Mutating a nanobody against a fungal CENP-V/GFA domain

The target was a CENP-V/GFA domain-containing protein from Pleosporales, possibly represented here by a single domain. The site was a patch of strands and loops, with hydrophobic side chains among polar and charged ones. All structures and binding outcomes below were predicted from models of the complex, and none was measured.

Target sequence: MAEGRCNCGGIKVSIPALPEKTMICYCSNCRRAGSTIGSLIYLLDKSEVNIKDPNGNLKSYKDSDTKSGKPITRQFCGNCGCPIATLISDDSPIVVLKSGLFEHIPAPADKSFAEEEPSWIKILEPGEKRM

Starting nanobody: EVQLVESGGGLVQAGGSLRLSCAASGSTVDDYIVGWYRQAPGKQRVVVASIFFGDDIRYSNSVKGRFTISRDNAKNTVYLQMNSLKPEDTAVYYCWLFVTMTKKYWGQGTQVTVSS

Predicted starting complex, target first:
């Protein structure tokens, strides 16, 4: 059981086990939503993700600014603003969970929108040393 | 049970074209990340093209402008149109379906050989 939380602690998320790798998305919407170069995420079955929200802080934004025109739902904490998850559609079996909710963040194995990766960023290969 | 079956590979002269198909069963191609990887002899399997959520299509730099990925949801099939083929495109091409971090599926691969 791995457990994560938003900044204020009002929303807690649990999953059966922390995945060994993340995926990083460099798209502009991920960049804006987290105010950083992108978003480190897990793609998980909805049935594996338990969100505890006793105070009703979880808010949703339907984002129709997508290439397909199909809206996606971005979930965040209404108290502290932390992004929590993205739902691809109402009937999709998957959830896009923000890895930053957890204390340990594994290196990404996969990139989305890799051409938008800033030129000053390098994700090191295993065993590679930073200079 | 998810199965991916590639077809359309073969031998082609440099500058030629091929169209690869990946027929999926046991899962839709609409709901998940789909793509094509290739593995050249003695090399690691690398991404060629992918379709992410929101129809976000990506290409490796080596194929951009020459290859086109698409999907036909009615036929549950993913395509890779490969134009202006070069000898360095010679590889086994694999269809790939990413459902979750722990549910990833590969096809058997189809050989593409580009002669000079």
């Amino acid at each position: 059981m791995a457990e994560g939380r938003c900044n204020c602690g009002g929303i807690k998320v649990s999953i059966p086990a922390l995945p060994e790798k993340t995926m990083i998305c460099y798209c502009s919407n991920c960049r804006r939503a987290g105010s950083t170069i992108g978003s480190l995420i897990y793609l998980l079955d909805k049935s594996e993700v338990n969100i505890k929200d006793p105070n009703g802080n979880l808010k949703s934004y339907k984002d129709s600014d997508t290439k397909s025109g199909k809206p996606i739902t971005r979930q965040f904490c209404g108290n502290c603003g932390c992004p929590i998850a993205t739902l691809i559609s109402d009937d999709s079996p998957i959830v896009v969970l923000k890895s930053g909710l957890f204390e340990h963040i594994p290196a990404p194995a996969d990139k989305s929108f890799a051409e938008e990766e800033p030129s000053w960023i390098k994700i090191l290969e295993p065993g590679e040393k930073r200079m | 049970e998810v199965q991916l079956v590639e077809s359309g590979g073969g031998l082609v002269q440099a500058g030629g074209s091929l169209r690869l198909s990946c027929a999926a069963s046991g899962s839709t191609v609409d709901d998940y990340i789909v793509g094509w990887y290739r593995q050249a002899p003695g090399k690691q399997r690398v991404v060629v093209a992918s379709i992410f959520f929101g129809d976000d299509i990506r290409y490796s730099n080596s194929v951009k402008g020459r290859f086109t990925i698409s999907r036909d949801n009615a036929k549950n099939t993913v395509y890779l149109q490969m134009n202006s083929l070069k000898p360095e495109d010679t590889a086994v091409y694999y269809c790939w379906l990413f459902v979750t971090m722990t549910k990833k599926y590969w096809g058997q691969g189809t050989q593409v050989t580009v002669s000079s």

Residues are numbered sequentially along each chain, without an antibody scheme. Initially, the binder's CDR1 lay against target Met23, Pro93 and Ile94, CDR2 reached from target Ser68 to Phe113, and CDR3 ran beside the strand carrying target Leu43. Each candidate was made by mutating the best binder so far, the parent sequence, and was compared with it.

1. Phenylalanine in place of Tyr32, valine in place of Phe52, asparagine in place of Gly54 and tyrosine in place of Phe98 were together predicted to impair binding. All four original residues had touched the target, with Phe52 and Phe98 both resting on target Met23. The candidate could not be placed reliably, so no one mutation could be blamed.

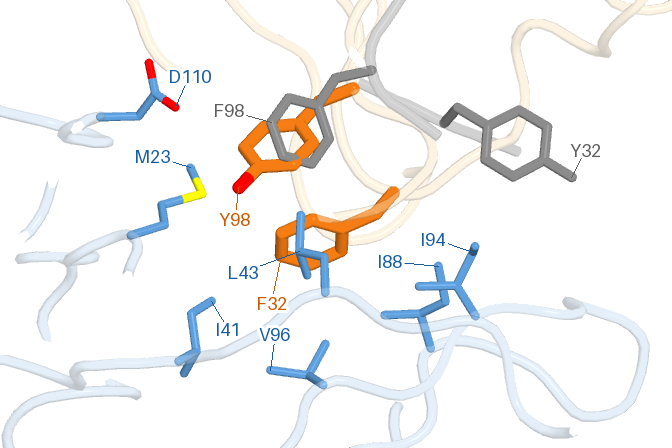
Phenylalanine in place of Tyr32 and tyrosine in place of Phe98 near target Met23, Leu43 and Ile94, with old side chains gray, new ones orange and target residues blue. In every panel, a dashed line is a polar contact in that particular model; only those that persist from model to model count as bonds in the text.

2. Leucine in place of Arg58, in CDR2, was predicted to leave binding about the same. Leucine gave up arginine's hydrogen bond to the backbone of target Lys111 and its contact with Ala114, but still lay against Phe113. The positive charge therefore seemed dispensable. The parent sequence was kept.

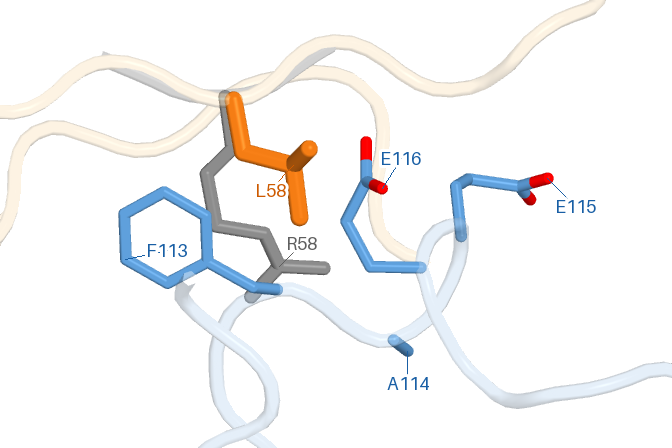
Leucine in place of Arg58 near target Phe113, Ala114 and Glu115, with the old binder overlaid on the new pose.

3. With asparagine in place of Phe52 and histidine in place of Lys104, binding was predicted to be impaired, and no dependable pose emerged. Phe52 had packed against target Met23, Lys111 and Ser112, whereas Lys104 had only grazed target Asp110. Loss of the aromatic ring was thus the likelier cause, though it was not tested alone.

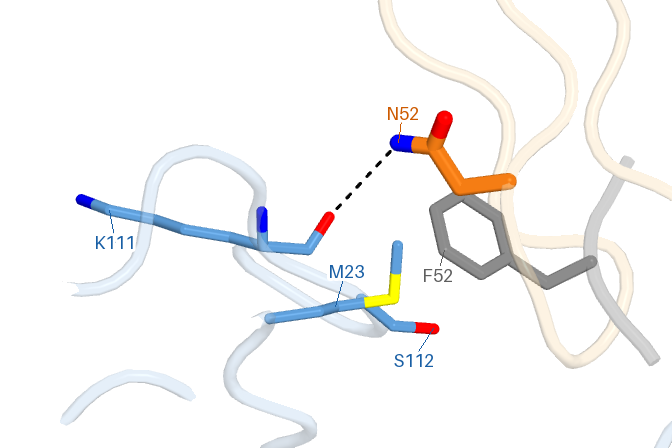
Asparagine in place of Phe52, with target Met23, Lys111 and Ser112.

4. Leucine in place of Phe98, in CDR3, made little predicted difference to binding. Like the ring, it packed against target Met23 and Leu43, and binder Phe52 picked up a contact with target Phe113. A smaller hydrophobic group apparently sufficed in this setting, but the mutation was not retained.

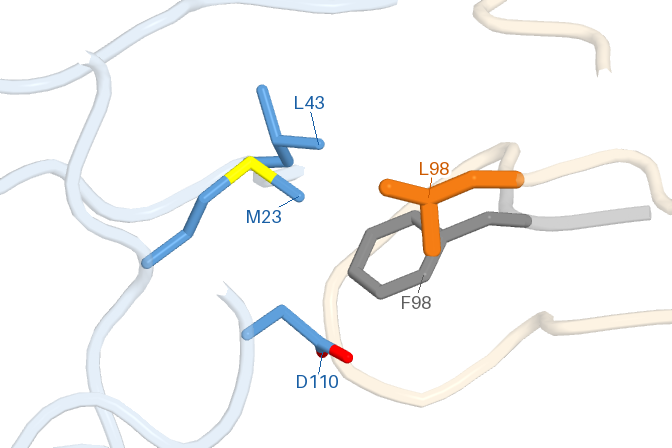
Leucine in place of Phe98, with target Met23, Leu43 and Asp110.

5. Glutamate in place of Arg58 was predicted to improve binding. It still packed against target Phe113, but exchanged the hydrogen bond to Lys111 for bonds to the backbone of Phe113 and Ala114. A carboxylate can accept hydrogen bonds from backbone NH groups, which may explain why glutamate helped where leucine had not. Binder Phe52 also reached target Phe113, while binder Lys103 lost its salt bridge to target Asp45. This candidate became the parent sequence.

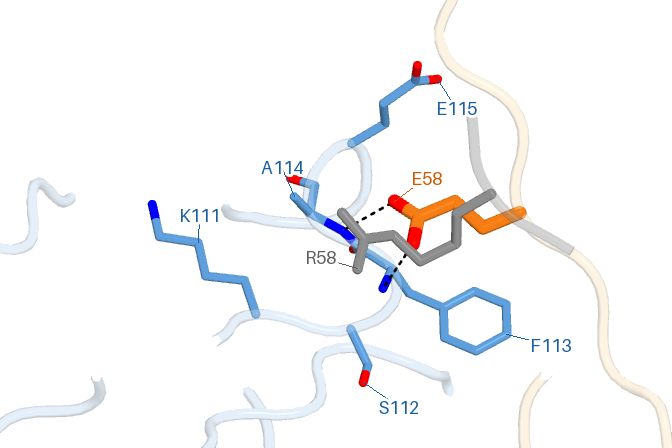
Glutamate in place of Arg58, with target Lys111 through Glu115.

6. For tyrosine in place of Phe52 with asparagine in place of Thr102, predicted binding was essentially unchanged. Tyrosine preserved the packing on target Ser112 and Phe113 and added a hydrogen bond to the Phe113 backbone, while neither residue at binder position 102 made a lasting contact. The extra bond brought no evident gain, and the parent sequence stood.

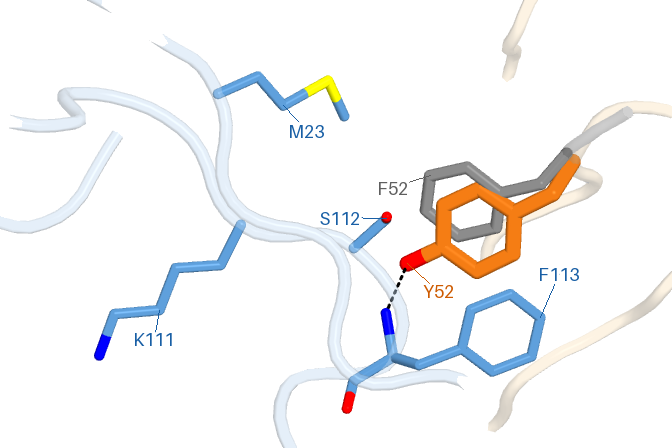
Tyrosine in place of Phe52, with target Met23, Ser112 and Phe113.

7. Leucine in place of Asp31 and proline in place of Phe53 were predicted to impair binding. Leucine traded a hydrogen bond to target Ser89 for a backbone bond to Ser92 and packing on Pro93. Proline kept target Ile88 and reached Ser92, but lost the Leu43 and Val96 contacts of the larger ring. Binder Gly54 also lost its backbone bond to target Lys67. A new salt bridge from binder Asp55 to target Lys70 apparently did not compensate.

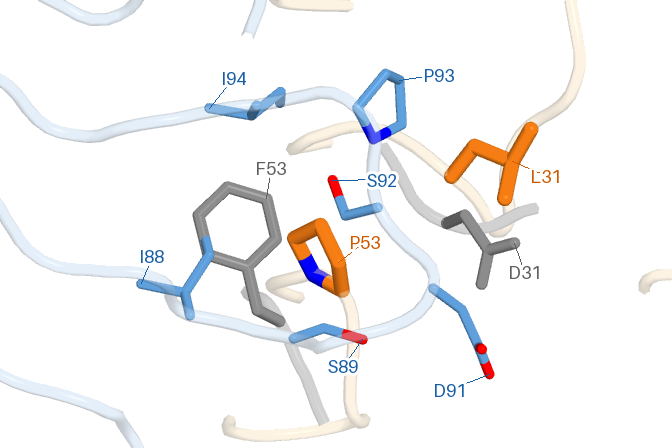
Leucine in place of Asp31 and proline in place of Phe53 near target Ile88, Ser92 and Pro93, with the old binder overlaid on the new pose.

8. Tyrosine in place of Phe52, proline in place of Phe53, asparagine in place of Gly54 and asparagine in place of Thr102 were jointly predicted to improve binding. Tyr52 hydrogen-bonded to target Ser112 and packed on Ile88 and Phe113, and Pro53 lay against target Ile88 and Ser92. Asn54 kept a backbone bond to target Ser68, bonded to the Lys70 backbone and packed on Ile72 and Ile88, while Asn102 still had no stable partner. Each mutation had appeared in an earlier, rejected candidate, so context seemed to matter: perhaps Asn54 supplied packing that the small proline could not. All four were carried forward.

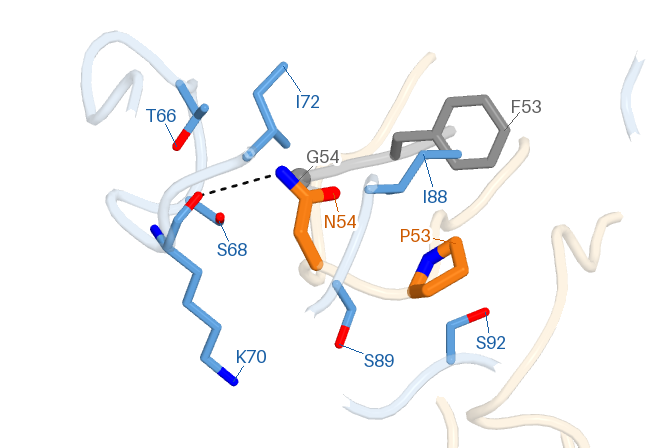
Asparagine in place of Gly54 and proline in place of Phe53, with target Ser68, Lys70, Ile72 and Ile88.

9. Leucine in place of Asp31, now with alanine in place of Val99, was predicted to improve binding. Leu31 stayed on target Pro93, a suitably nonpolar neighbor, without aspartate's backbone bond to Ser92. Ala99, like valine, merely brushed target Leu43. Binder Ile33 regained packing on target Met23, and binder Thr100 on Leu43, though other contacts lapsed. The loops may have settled more favorably, but neither mutation could be credited alone. Both entered the parent sequence.

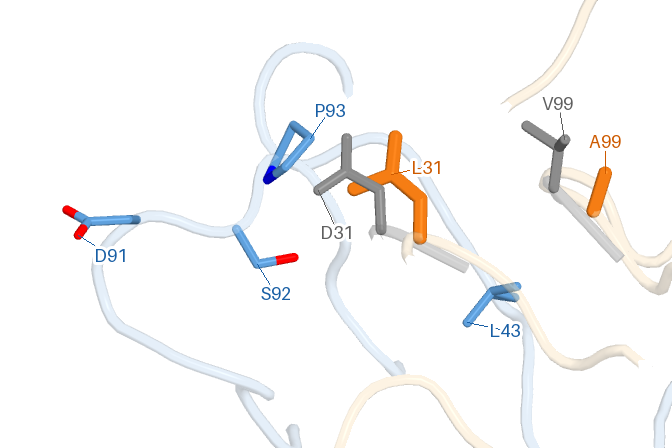
Leucine in place of Asp31 and alanine in place of Val99, with target Leu43, Ser92 and Pro93.

10. Binding was predicted to be impaired by leucine in place of Phe98 with arginine in place of Lys104. Leucine held target Met23 and Leu43, and arginine preserved the salt bridge to target Asp110, but neither packed against Asp110 as its predecessor had. Binder Ile33 also left target Met23. Looser packing in this area may have outweighed new CDR1 contacts near target Pro93.

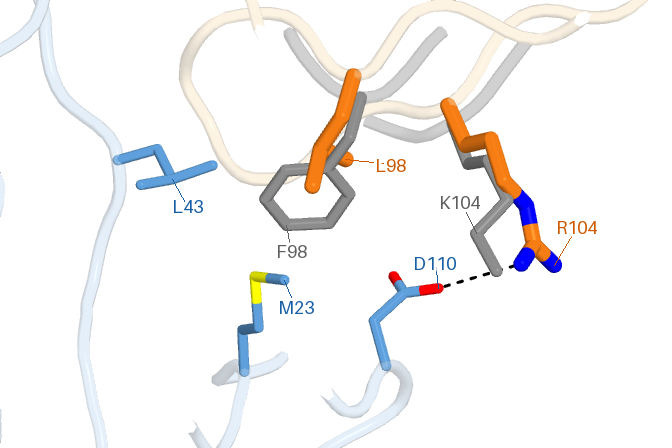
Leucine in place of Phe98 and arginine in place of Lys104, with target Met23, Leu43 and Asp110.

11. Isoleucine in place of Asn54, tyrosine in place of Glu58, leucine in place of Ala99 and phenylalanine in place of Met101 were predicted to impair binding severely. The model gave no trustworthy pose. Glu58 had bonded to the target backbone, Asn54 to target Ser68, and Met101 had paired backbone to backbone with target Leu43. Bulkier, more hydrophobic residues may have crowded these close approaches.

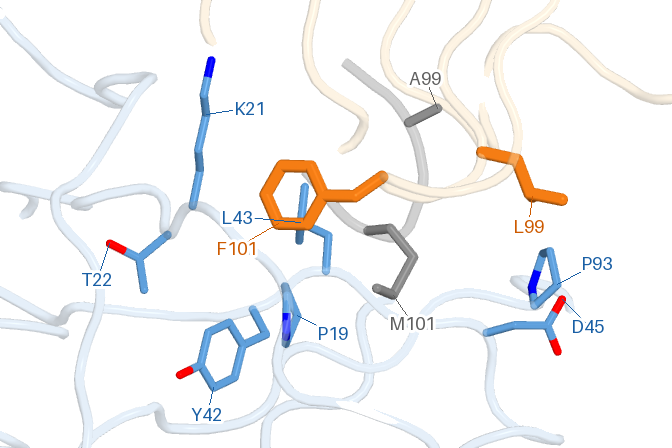
Phenylalanine in place of Met101 and leucine in place of Ala99, with target Pro19, Tyr42 and Leu43.

12. Glycine in place of Tyr32 and serine in place of Lys104 were predicted to improve binding. Glycine scarcely reached target Ile94, but binder Pro53 now packed there. Serine replaced the salt bridge to target Asp110 with hydrogen bonds to both Asp110 and Lys21, as a hydroxyl can serve as donor and acceptor. Binder Tyr52 bonded to the backbone of target Phe113, and framework Ser60 to target Glu115, although binder Glu58 lost its bond to target Ala114. The smaller residues may have allowed a closer fit, and both joined the parent sequence.

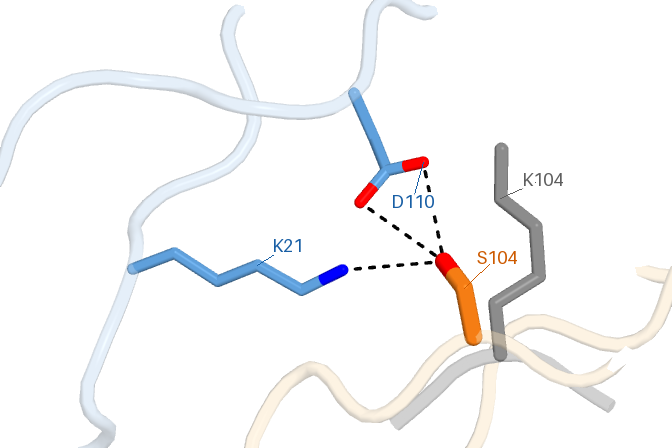
Serine in place of Lys104, with target Lys21 and Asp110.

13. Tyrosine in place of Leu31, histidine in place of Tyr52, isoleucine in place of Asp56 and aspartate in place of Asn102 were predicted to impair binding greatly. In the parent sequence, Asn102 now bonded to the backbone of target Lys21, Ile41 and Leu43. Aspartate, lacking the amide's hydrogen-bond donor, bonded instead to the backbone of target Met23 and Leu43. Ile56 forfeited hydrogen bonds to target Lys67 and Ser68, and His52 bonded to target Ser112 rather than Phe113. These losses probably exceeded the value of Tyr31's new bond to target Asp45.

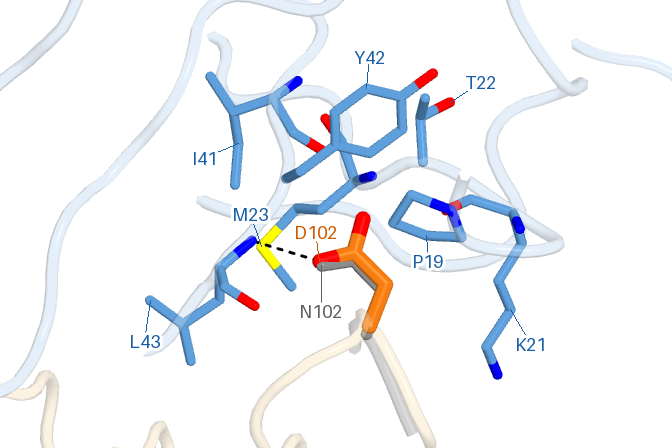
Aspartate in place of Asn102, with target Lys21, Met23, Ile41 and Leu43.

14. The candidate with glycine in place of Asp55 and tyrosine in place of Phe98 was predicted to have impaired binding. Glycine removed the salt bridge and packing with target Lys70. Tyrosine retained target Met23 and Asp110 but lost Leu43, and binder Trp96 lost its hold on target Asp110. Either mutation could have been responsible.

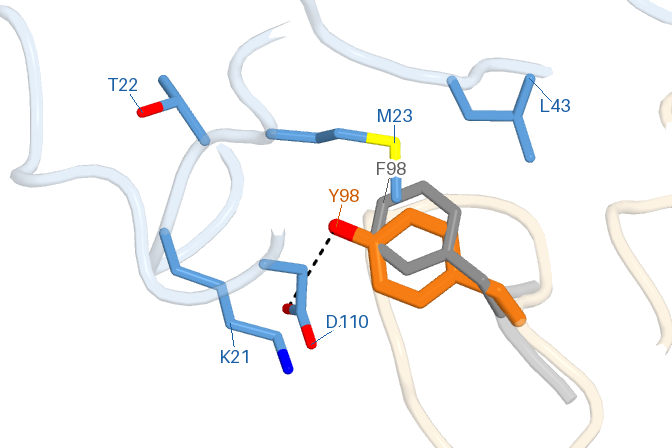
Tyrosine in place of Phe98, with target Met23, Leu43 and Asp110.

15. Tyrosine in place of Asp55 and serine in place of Asn102 were predicted to impair binding sharply. Tyrosine packed on target Lys70 but could not form a salt bridge. Serine kept no persistent contact, giving up asparagine's hydrogen bonds and its packing on target Pro19, Lys21 and Tyr42. It was probably too short to span that site, although the lost charge may also have contributed.

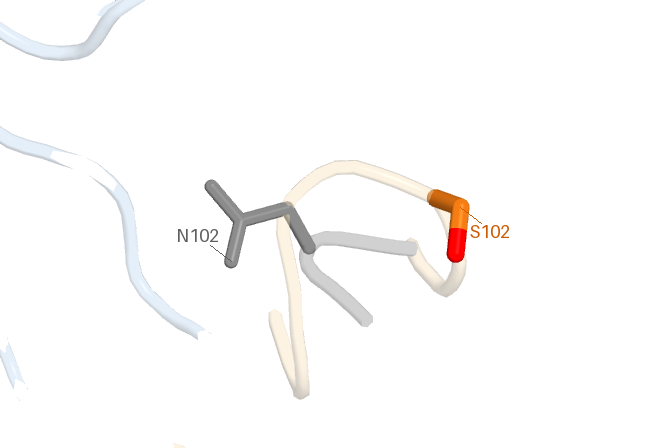
Serine in place of Asn102, with the old binder overlaid on the new pose and no target residue near enough to draw.

16. Phenylalanine in place of Asn54, threonine in place of Asp56, tyrosine in place of Asn102 and lysine in place of Ser104 were predicted to impair binding drastically. The binder shifted on the target. Phe54 packed on target Ile72 and Ile88, but neither it nor Thr56 bonded to target Ser68. Tyr102 moved toward target Pro16 and Ala17, and Lys104 found no steady partner. New packing apparently could not replace the polar anchors of both loops.

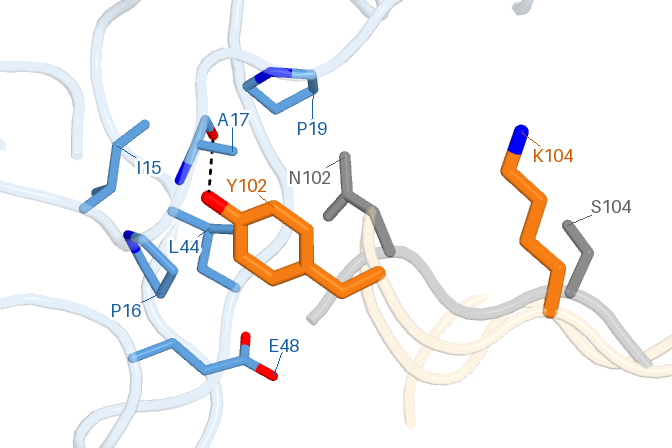
Tyrosine in place of Asn102 and lysine in place of Ser104 near target Pro16, Ala17 and Pro19, with the old binder overlaid on the new pose.

17. Leucine in place of Phe98, made alone in the current parent sequence, was predicted to impair binding. It touched the same target residues, Met23, Leu43 and Asp110, so its own contacts did not explain the result. Farther away, binder Tyr52 lost its bond to target Phe113, Pro53 left target Ile94, and Ser60 released target Glu115. Since leucine had been neutral in candidate 4, the ring may have become important for supporting the later arrangement.

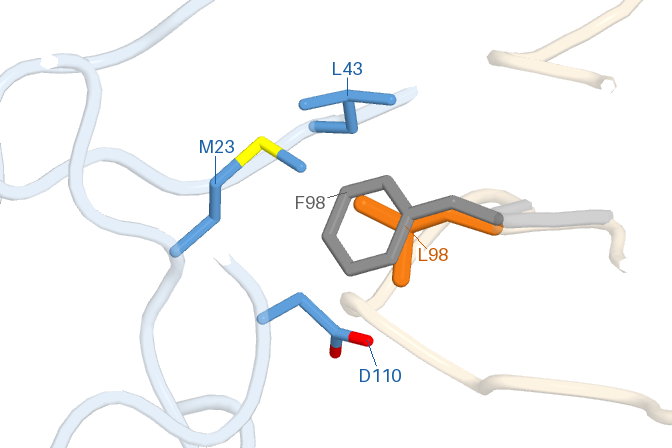
Leucine in place of Phe98, with target Met23, Leu43 and Asp110.

18. Valine in place of Ile33, phenylalanine in place of Pro53, glycine in place of Asn54 and glutamine in place of Glu58 were predicted to impair binding severely. The replaced residues had packed on target Met23, Ile88, Ile72 and Phe113, respectively. Two mutations simply restored starting residues, but without a credible pose the cause could not be traced.

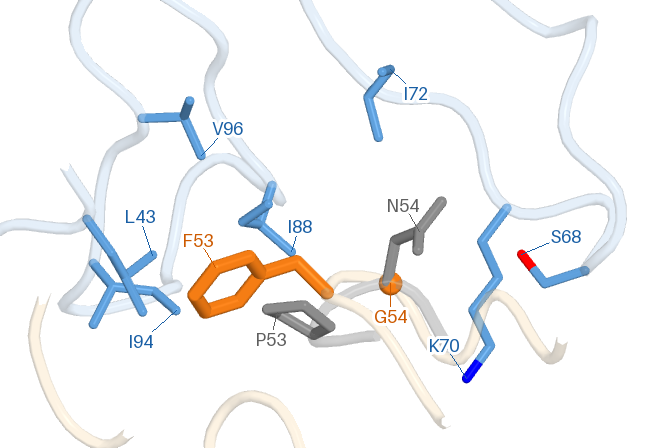
Phenylalanine in place of Pro53 and glycine in place of Asn54 near target Ser68, Ile72 and Ile88, with the candidate overlaid on its parent's pose.

Candidate 12 was the best overall, with a confidently modeled interface and predicted binding much improved over the starting nanobody. Its mutations were Leu31, Gly32, Tyr52, Pro53, Asn54, Glu58, Ala99, Asn102 and Ser104.

Final sequence: EVQLVESGGGLVQAGGSLRLSCAASGSTVDLGIVGWYRQAPGKQRVVVASIYPNDDIEYSNSVKGRFTISRDNAKNTVYLQMNSLKPEDTAVYYCWLFATMNKSYWGQGTQVTVSS

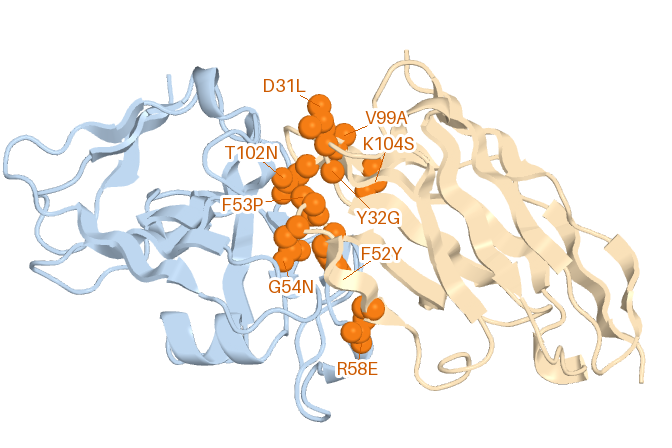
The final complex, with the target pale blue, the binder pale orange and side chains that differ from the start as orange spheres.

In CDR3, the predictions favored hydrophobic cover for target Met23 and Leu43, centered on binder Phe98 with Trp96 and CDR1's Ile33 alongside. Next to it, they favored Met101 pairing with the target backbone, an amide at 102 to bond with that backbone, and a small hydroxyl at 104 between target Lys21 and Asp110. In CDR1, they favored leucine at 31 against target Pro93, with glycine at 32.

In CDR2, they favored tyrosine at 52 and glutamate at 58 against target Phe113, and the Pro53 and Asn54 pair against target Ile88, Ile94 and Ile72. Aspartates at 55 and 56 suited target Lys70 and the Lys67–Ser68 loop, while framework Ser60 and Asn61 bonded to target Glu115. The predictions argued against shrinking Phe98 in the final setting, removing the ring at 52, or replacing the polar residues at 54, 55, 56 and 102. Apart from positions 58 and 98, these preferences rested on combined mutations and modeled contacts, so each remained an inference.